Mutational analysis of a nanobody designed against a Streptomyces acyl carrier protein

The target was an acyl carrier protein from Streptomyces, with the sequence: MTDTADRTAPVTAEDIRDWLADRVAFYLEVSADSIPPDVKFVEMGLDSVYAMTMCGDIEDRFELEVEPTIAWDHPTVAALTAHLHDVLGRR

The starting nanobody, numbered sequentially along its chain, was: EVQLVESGGGLVQAGGSLRLSCVASGIDISSDILAWYRQPPGNERDWVATIRGDVTYYADSVKGRFTVSRDNAKNTLYLQMNSLEPEDTATYYCWDANNSIWGQGTLVTVSS

In silico complex, binder last:
């Protein structure tokens, strides 16, 4: 039953992942295709200034409040995607 | 055929220096995010250094001793390792983030 319903809920994990990859690629000035989902941000050269910028971008994009440590607590595109998807699914 | 090949490893005394090279073939690495990792015997692979454009980043354990660089004309990534310590003993791997390709590794052994 439920399940014939179109699940056009606004945000999927894939949407979050793609958006995050695009943001990280923008900060690092590389193609979004070049952002491996399981490599830590610091290991790709994302410094603390850009990590803080990313926190602000997340808050604006998803209308959330996030801890400023979020990119350290969830330090890869994959981990941060899973975290945001879980947070957004509860609201 | 696309590959990364490391060289320059060997046995060196503590306090010594080595320069590792990673030569890419089949791809142009000049605009890629490139990194060095190392795997100490019996341990997991640890990040060492990254170069993106002209900006470099280092693990705390190697800051001030190691320098990553590249020569785009030679399609080569380098790691200059100075003031080597026995704890630096590992197999060193280069990595191209953009293509998700690892080299085969070069062994560095630092004796006390």
């Amino acid at each position: 039953m439920t399940d014939t319903a179109d699940r056009t809920a606004p945000v999927t994990a894939e949407d979050i992942r793609d958006w995050l990859a695009d943001r990280v690629a923008f900060y690092l000035e590389v193609s979004a295709d070049s952002i491996p989902p399981d490599v830590k941000f610091v290991e790709m050269g994302l410094d603390s200034v850009y990590a803080m910028t990313m926190c602000g971008d997340i808050e604006d994009r998803f209308e959330l409040e996030v801890e400023p440590t979020i990119a350290w607590d969830h330090p890869t595109v994959a981990a941060l995607t899973a975290h945001l998807h879980d947070v957004l699914g509860r609201r | 055929e696309v590959q990364l090949v490391e060289s320059g490893g060997g046995l060196v005394q503590a306090g010594g220096s080595l320069r590792l090279s990673c030569v890419a073939s089949g791809i142009d690495i000049s605009s890629d995010i490139l990194a060095w990792y190392r795997q100490p015997p019996g341990n997991e692979r640890d990040w060492v250094a990254t170069i993106r454009g002209d900006v470099t980043y280092y693990a705390d354990s190697v800051k001030g001793r190691f320098t990553v660089s590249r020569d785009n004309a030679k399609n080569t990534l380098y790691l200059q390792m100075n003031s080597l310590e026995p704890e630096d003993t590992a197999t060193y791997y280069c990595w191209d983030a953009n293509n998700s390709i690892w080299g085969q590794g070069t062994l560095v052994t630092v004796s006390s």

All structures and changes in binding described here came from computational prediction rather than laboratory measurement.

The first variant changed R to K at position 52, in the binder's CDR2, and it underperformed the starting design in silico. R52 had rested against L28 of the target, whereas the lysine variant could not be placed reliably. Positive charge alone was apparently insufficient, perhaps because lysine lacks arginine's broad, flat guanidinium group.

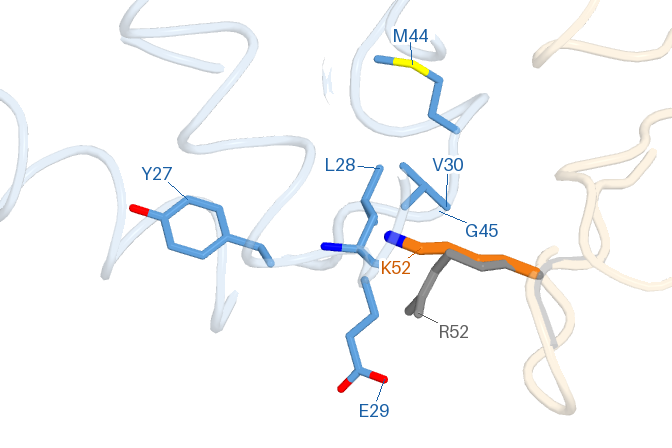
R to K at position 52, overlaid on the earlier pose near target Y27, L28 and G45, with the old side chain gray, the new one orange and target residues blue. Only one of the repeated predictions is pictured each time, with dashes for its possible hydrogen bonds; the description keeps to bonds found in a majority of the models.

Changing R to Y at position 52 also ranked lower than the start. Tyrosine could in principle cover a leucine such as target L28, but no dependable binding mode emerged, suggesting that a rigid ring was a poor substitute for arginine's flexible chain.

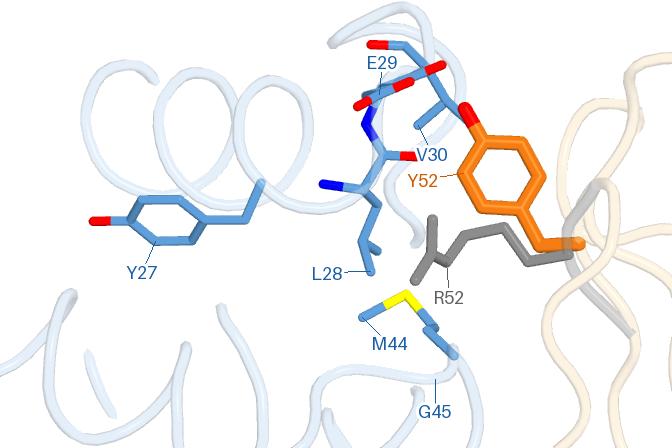
R to Y at position 52, overlaid on the earlier pose near target L28, V30 and M44.

With Y to N at position 57, also in CDR2, the modelled interface improved. The tyrosine had lain against target G45 and D47 and hydrogen-bonded to the G45 backbone. Asparagine bonded to the backbone of V42 instead, and binder I33 gained contact with target M44. The small amide may have let the binder settle closer to this stretch of main chain. This variant became the baseline.

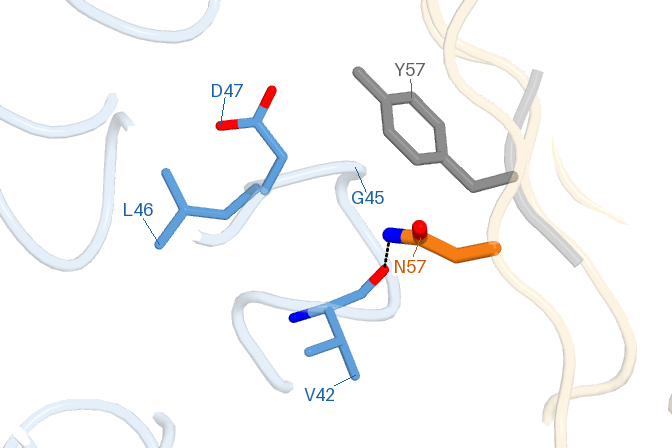
Y to N at position 57, with target V42, G45, L46 and D47.

Mutating D to N at position 32, in CDR1, weakened the modelled interaction. Neither residue touched the target consistently, so the contacts did not explain the loss.

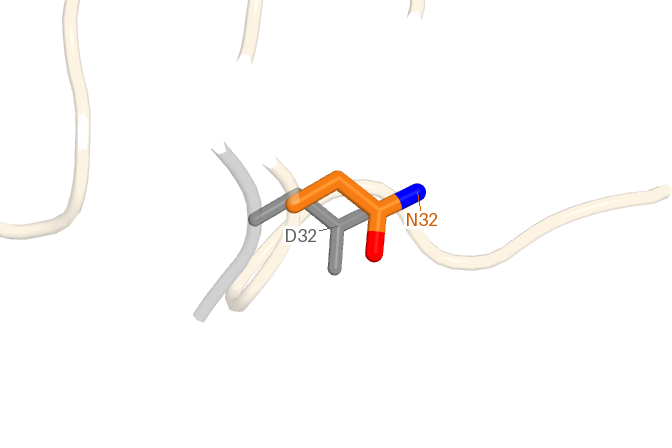
D to N at position 32, with no target residue near enough to be drawn.

A variant with V to R at position 55, in CDR2, ranked far below the baseline. The valine had only grazed target G45 and D47. Although arginine might have been expected to pair with the aspartate, the prediction gave no reliable complex, and the long side chain may have been hard to accommodate.

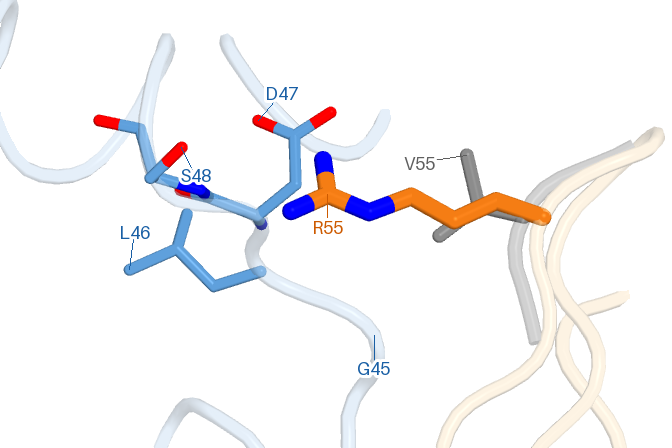
V to R at position 55, overlaid on the earlier pose near target G45, D47 and S48.

N to R at position 98, in CDR3, was predicted to bind more weakly. N98 had formed a backbone hydrogen bond with target S34, and with arginine the binder's placement became uncertain. A backbone bond depends on the shape of the loop, which the larger residue may have disturbed.

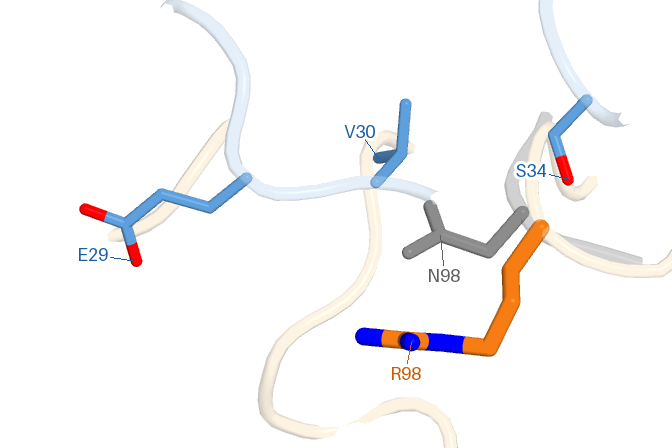
N to R at position 98, overlaid on the earlier pose near target E29, V30 and S34.

When I was changed to L at position 33, in CDR1, the modelled interface deteriorated sharply. I33 had sat against a hydrophobic patch formed by target L28, V30 and M44, and the leucine variant found no well-defined position on the target. Since the two residues are isomers, shape probably mattered, particularly isoleucine's branch close to the backbone.

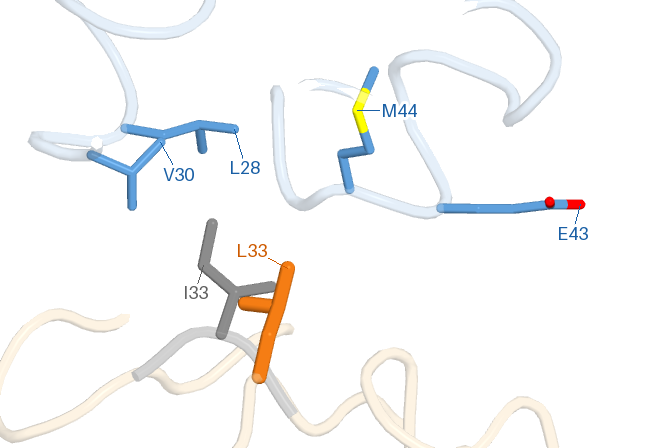
I to L at position 33, with target L28, V30 and M44.

The next variant combined D to T at position 28, in CDR1, with S to D at position 100, in CDR3, and it outperformed the baseline in silico by a wide margin. Neither position made lasting contact with the target before or after, but binder W95 and A97 both came to rest on target M44. An indirect effect on the loops was plausible, although neither mutation could be credited individually. Both were carried forward in the new baseline.

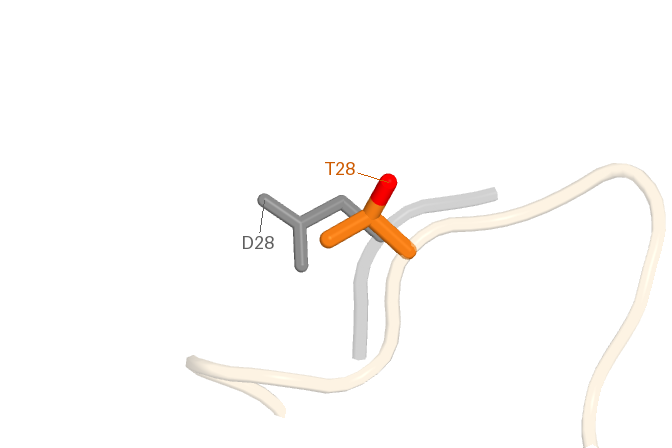
D to T at position 28, with no target residue within drawing range.

V to I at position 55 left the modelled interaction essentially unchanged. Isoleucine leaned on target D47, which valine had only brushed, but a hydrocarbon side chain has little to offer a carboxylate. The baseline kept its valine.

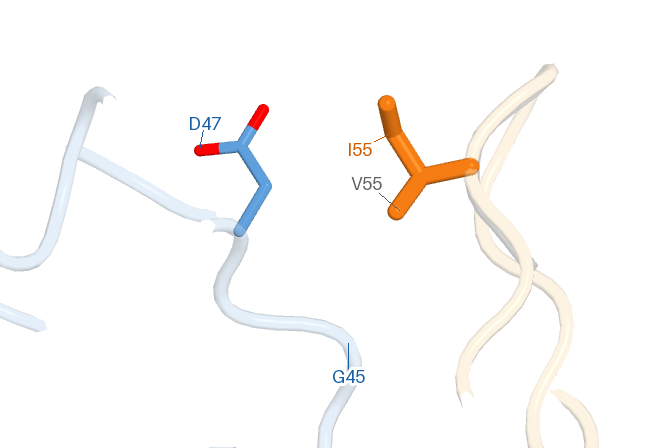
V to I at position 55, beside target G45 and D47.

Replacing A with R at position 97, in CDR3, was predicted to weaken binding greatly. The alanine had touched target M44, and the arginine variant yielded no trustworthy arrangement of the two proteins. A long, charged side chain was probably ill suited to this largely nonpolar surface.

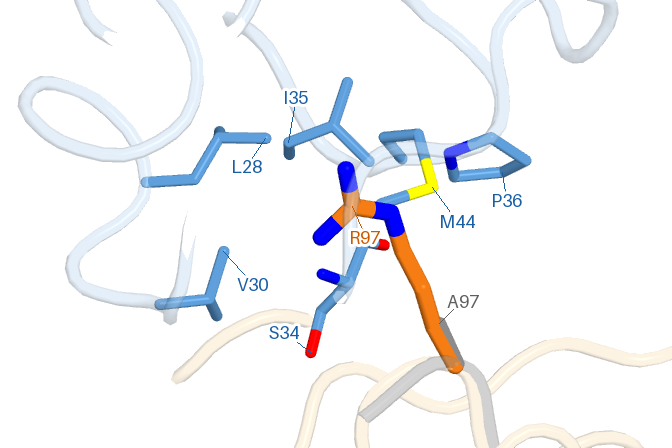
A to R at position 97, overlaid on the earlier pose near target V30, P36 and M44.

R to G at position 52, together with V to I at position 55, ranked much lower. In the baseline, R52 now lay against target L28 and G45 and hydrogen-bonded to the G45 backbone, while the double mutant could not be docked with confidence. Because I55 alone had been neutral in the same background, removal of the arginine side chain was the likely cause.

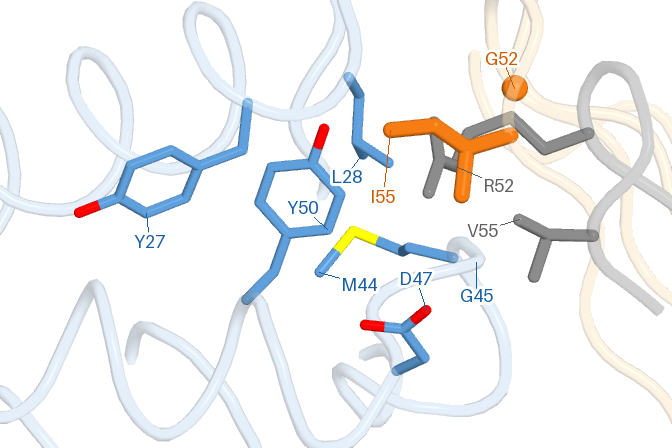
R to G at position 52 and V to I at position 55, with target L28, G45 and D47.

Changing N back to Y at position 57 made the modelled interaction much weaker. N57 had been hydrogen-bonding to the backbones of target V42 and L46, and the revertant had no settled binding mode. Tyrosine had been accommodated in the starting design, but the interface now seemed to depend more heavily on the compact amide.

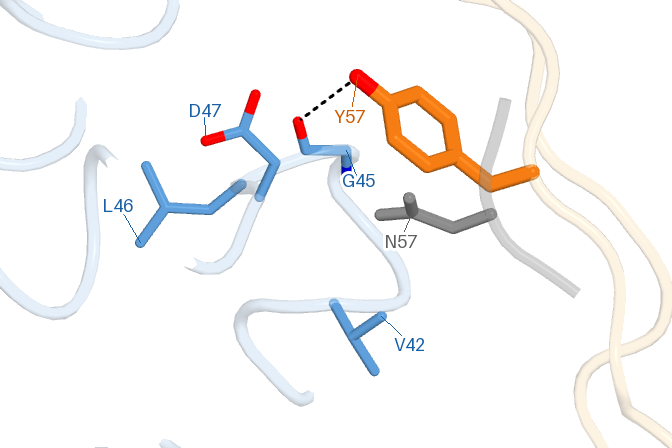
N to Y at position 57, with target V42, G45, L46 and D47.

A variant carrying T to R at position 50 and R to K at position 52, both in CDR2, substantially underperformed in silico. T50 had contacted target E43 and hydrogen-bonded to its backbone, and R52 had engaged L28 and G45. The altered complex was too uncertain to interpret. Arginine may have crowded the space that threonine filled, but K52 had already ranked lower alone, so the loss could not be assigned to position 50.

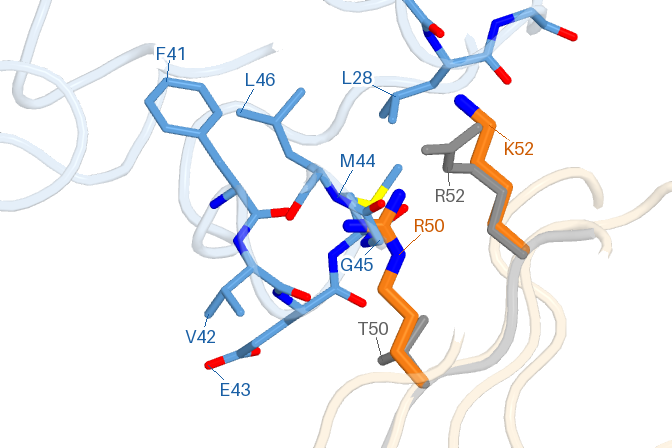
T to R at position 50 and R to K at position 52, overlaid on the earlier pose near target L28, E43 and G45.

With W to F at position 95, in CDR3, the modelled interface deteriorated markedly. The tryptophan had covered target P36 and M44, and the phenylalanine variant was not positioned reliably. Aromatic rings stack well against proline, but the smaller ring probably covered too little of this surface.

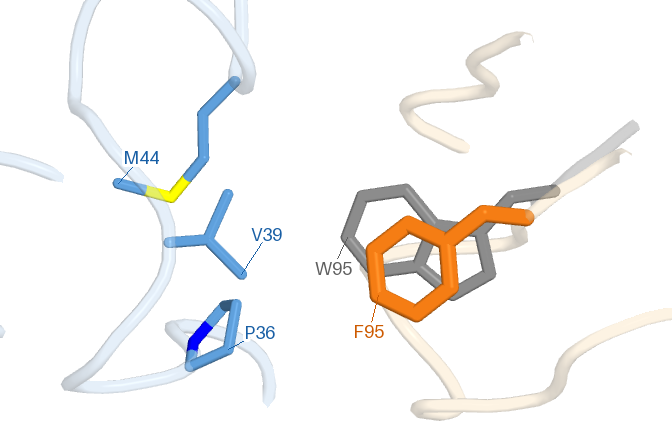
W to F at position 95, with target P36, V39 and M44.

I to L at position 33, tried again on the current baseline, ranked far lower. The isoleucine's fit against target L28, V30 and M44 once more gave way to an ill-defined complex, supporting a shape preference that held in both backgrounds.

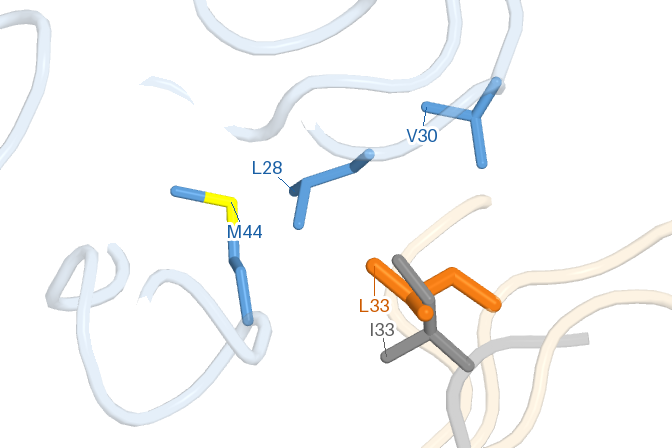
I to L at position 33, beside target L28, V30 and M44.

The variant with A to L at position 97 was predicted to bind more tightly. Alanine had reached only target M44, whereas leucine extended to V30 and S34 as well, although binder W95 lost its own contact with M44. Given the result with arginine, this site appeared to reward added bulk when it was nonpolar. L97 was retained in the new baseline.

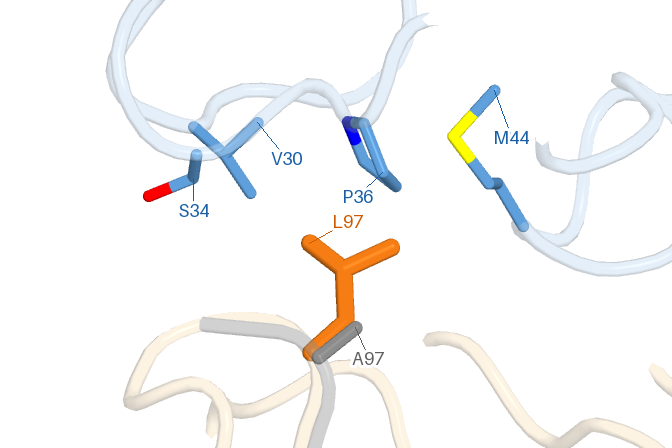
A to L at position 97, with target V30, S34, P36 and M44.

Pairing R to Y at position 52 with V to K at position 55 weakened the modelled interaction considerably. By this stage R52 also formed a salt bridge with target D47. Tyrosine stayed against L28 and G45 but lost both that bridge and the hydrogen bond to the G45 backbone, and binder N57 lost its bond to the backbone of target L46. K55 made its own salt bridge with D47, which apparently did not compensate, although the two mutations' effects were not separated.

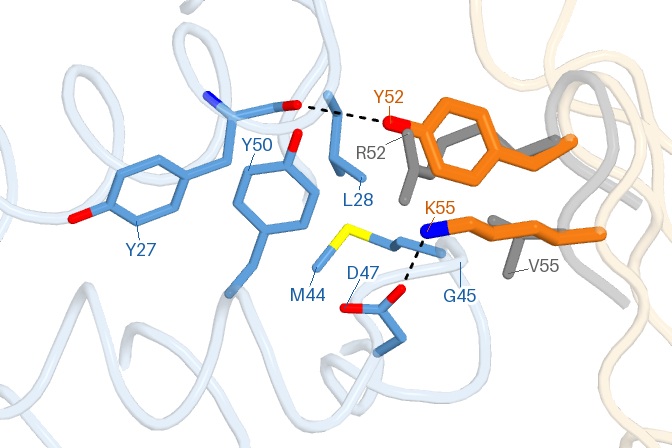
R to Y at position 52 and V to K at position 55, with target L28, G45 and D47.

L to I at position 97, combined with N to Y at position 98, fell far short of the baseline in silico. Isoleucine kept the contact with target M44 but no longer reached V30 or S34. Tyrosine settled against V30, while the backbone hydrogen bond to S34 disappeared. Either mutation, or both, could have loosened CDR3's hold on this region.

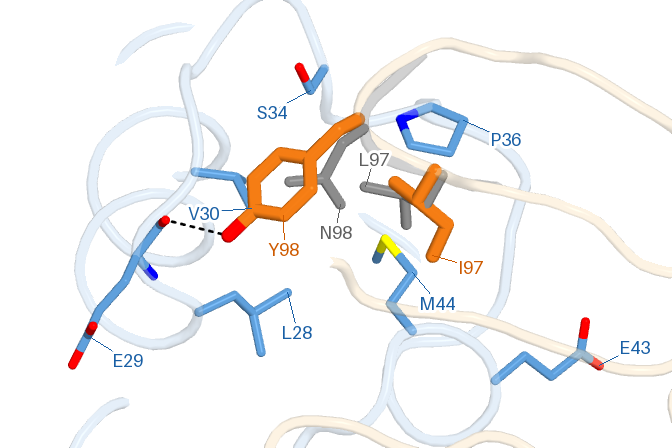
L to I at position 97 and N to Y at position 98, with target V30, S34 and M44.

With T to V at position 50 and R to F at position 52, predicted binding was much weaker, and no credible complex was obtained. Valine resembles threonine but lacks a hydroxyl to offer the backbone of target E43, and phenylalanine cannot reproduce arginine's polar bonds to G45 and D47. Both losses plausibly contributed, but neither was isolated.

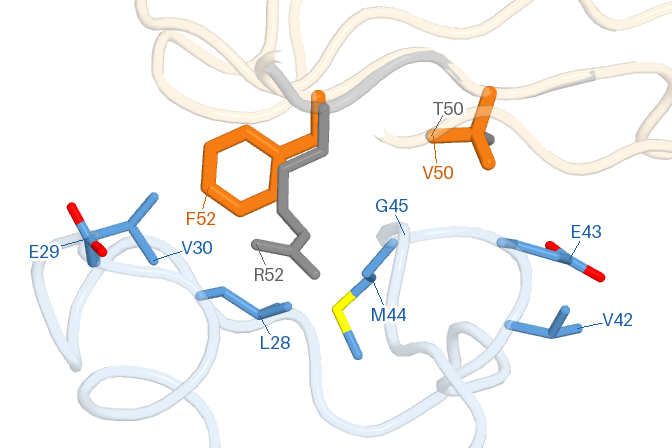
T to V at position 50 and R to F at position 52, overlaid on the earlier pose near target L28, E43 and G45.

The best design overall carried D to T at position 28, Y to N at position 57, A to L at position 97 and S to D at position 100. It ranked far above the start, with a confidently predicted interface, and its sequence was: EVQLVESGGGLVQAGGSLRLSCVASGITISSDILAWYRQPPGNERDWVATIRGDVTNYADSVKGRFTVSRDNAKNTLYLQMNSLEPEDTATYYCWDLNNDIWGQGTLVTVSS

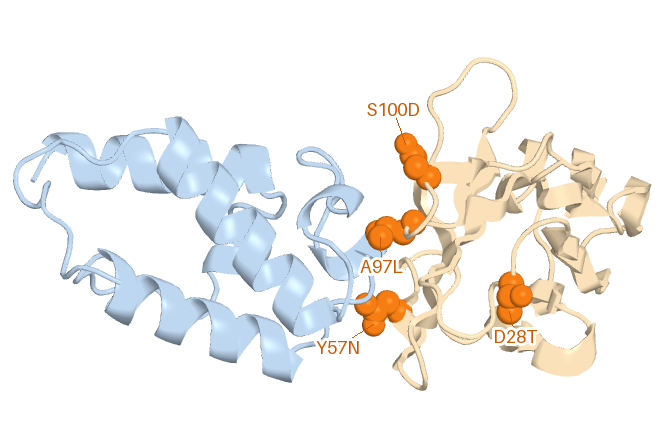
The final complex, with the target pale blue, the binder pale orange and side chains that differ from the start shown as orange spheres.

Taken together, the predictions favored closely fitted nonpolar side chains over the target's hydrophobic surface: binder I33 on L28, V30 and M44, L97 on V30, S34 and M44, and the large ring of W95 on P36 and V39. Along the target's V42 to D47 stretch they favored polar groups able to bond to the backbone, namely binder T50 to E43, N57 to V42 and L46, and R52 to G45, with the arginine also pairing with D47. Binder N98 added a backbone bond to target S34. The framework residues Y37 and W47 contacted target E43 but were never varied, and the binder's T28 and D100 were favored as a pair without steady target contact.

The predictions disfavored every tested replacement of binder R52, as well as leucine at position 33, asparagine at 32, tyrosine at 57 and a smaller ring at 95. Every variant that introduced arginine or lysine also ranked lower, even beside the target's acidic residues, suggesting that shape and backbone hydrogen bonding counted for more here than added positive charge.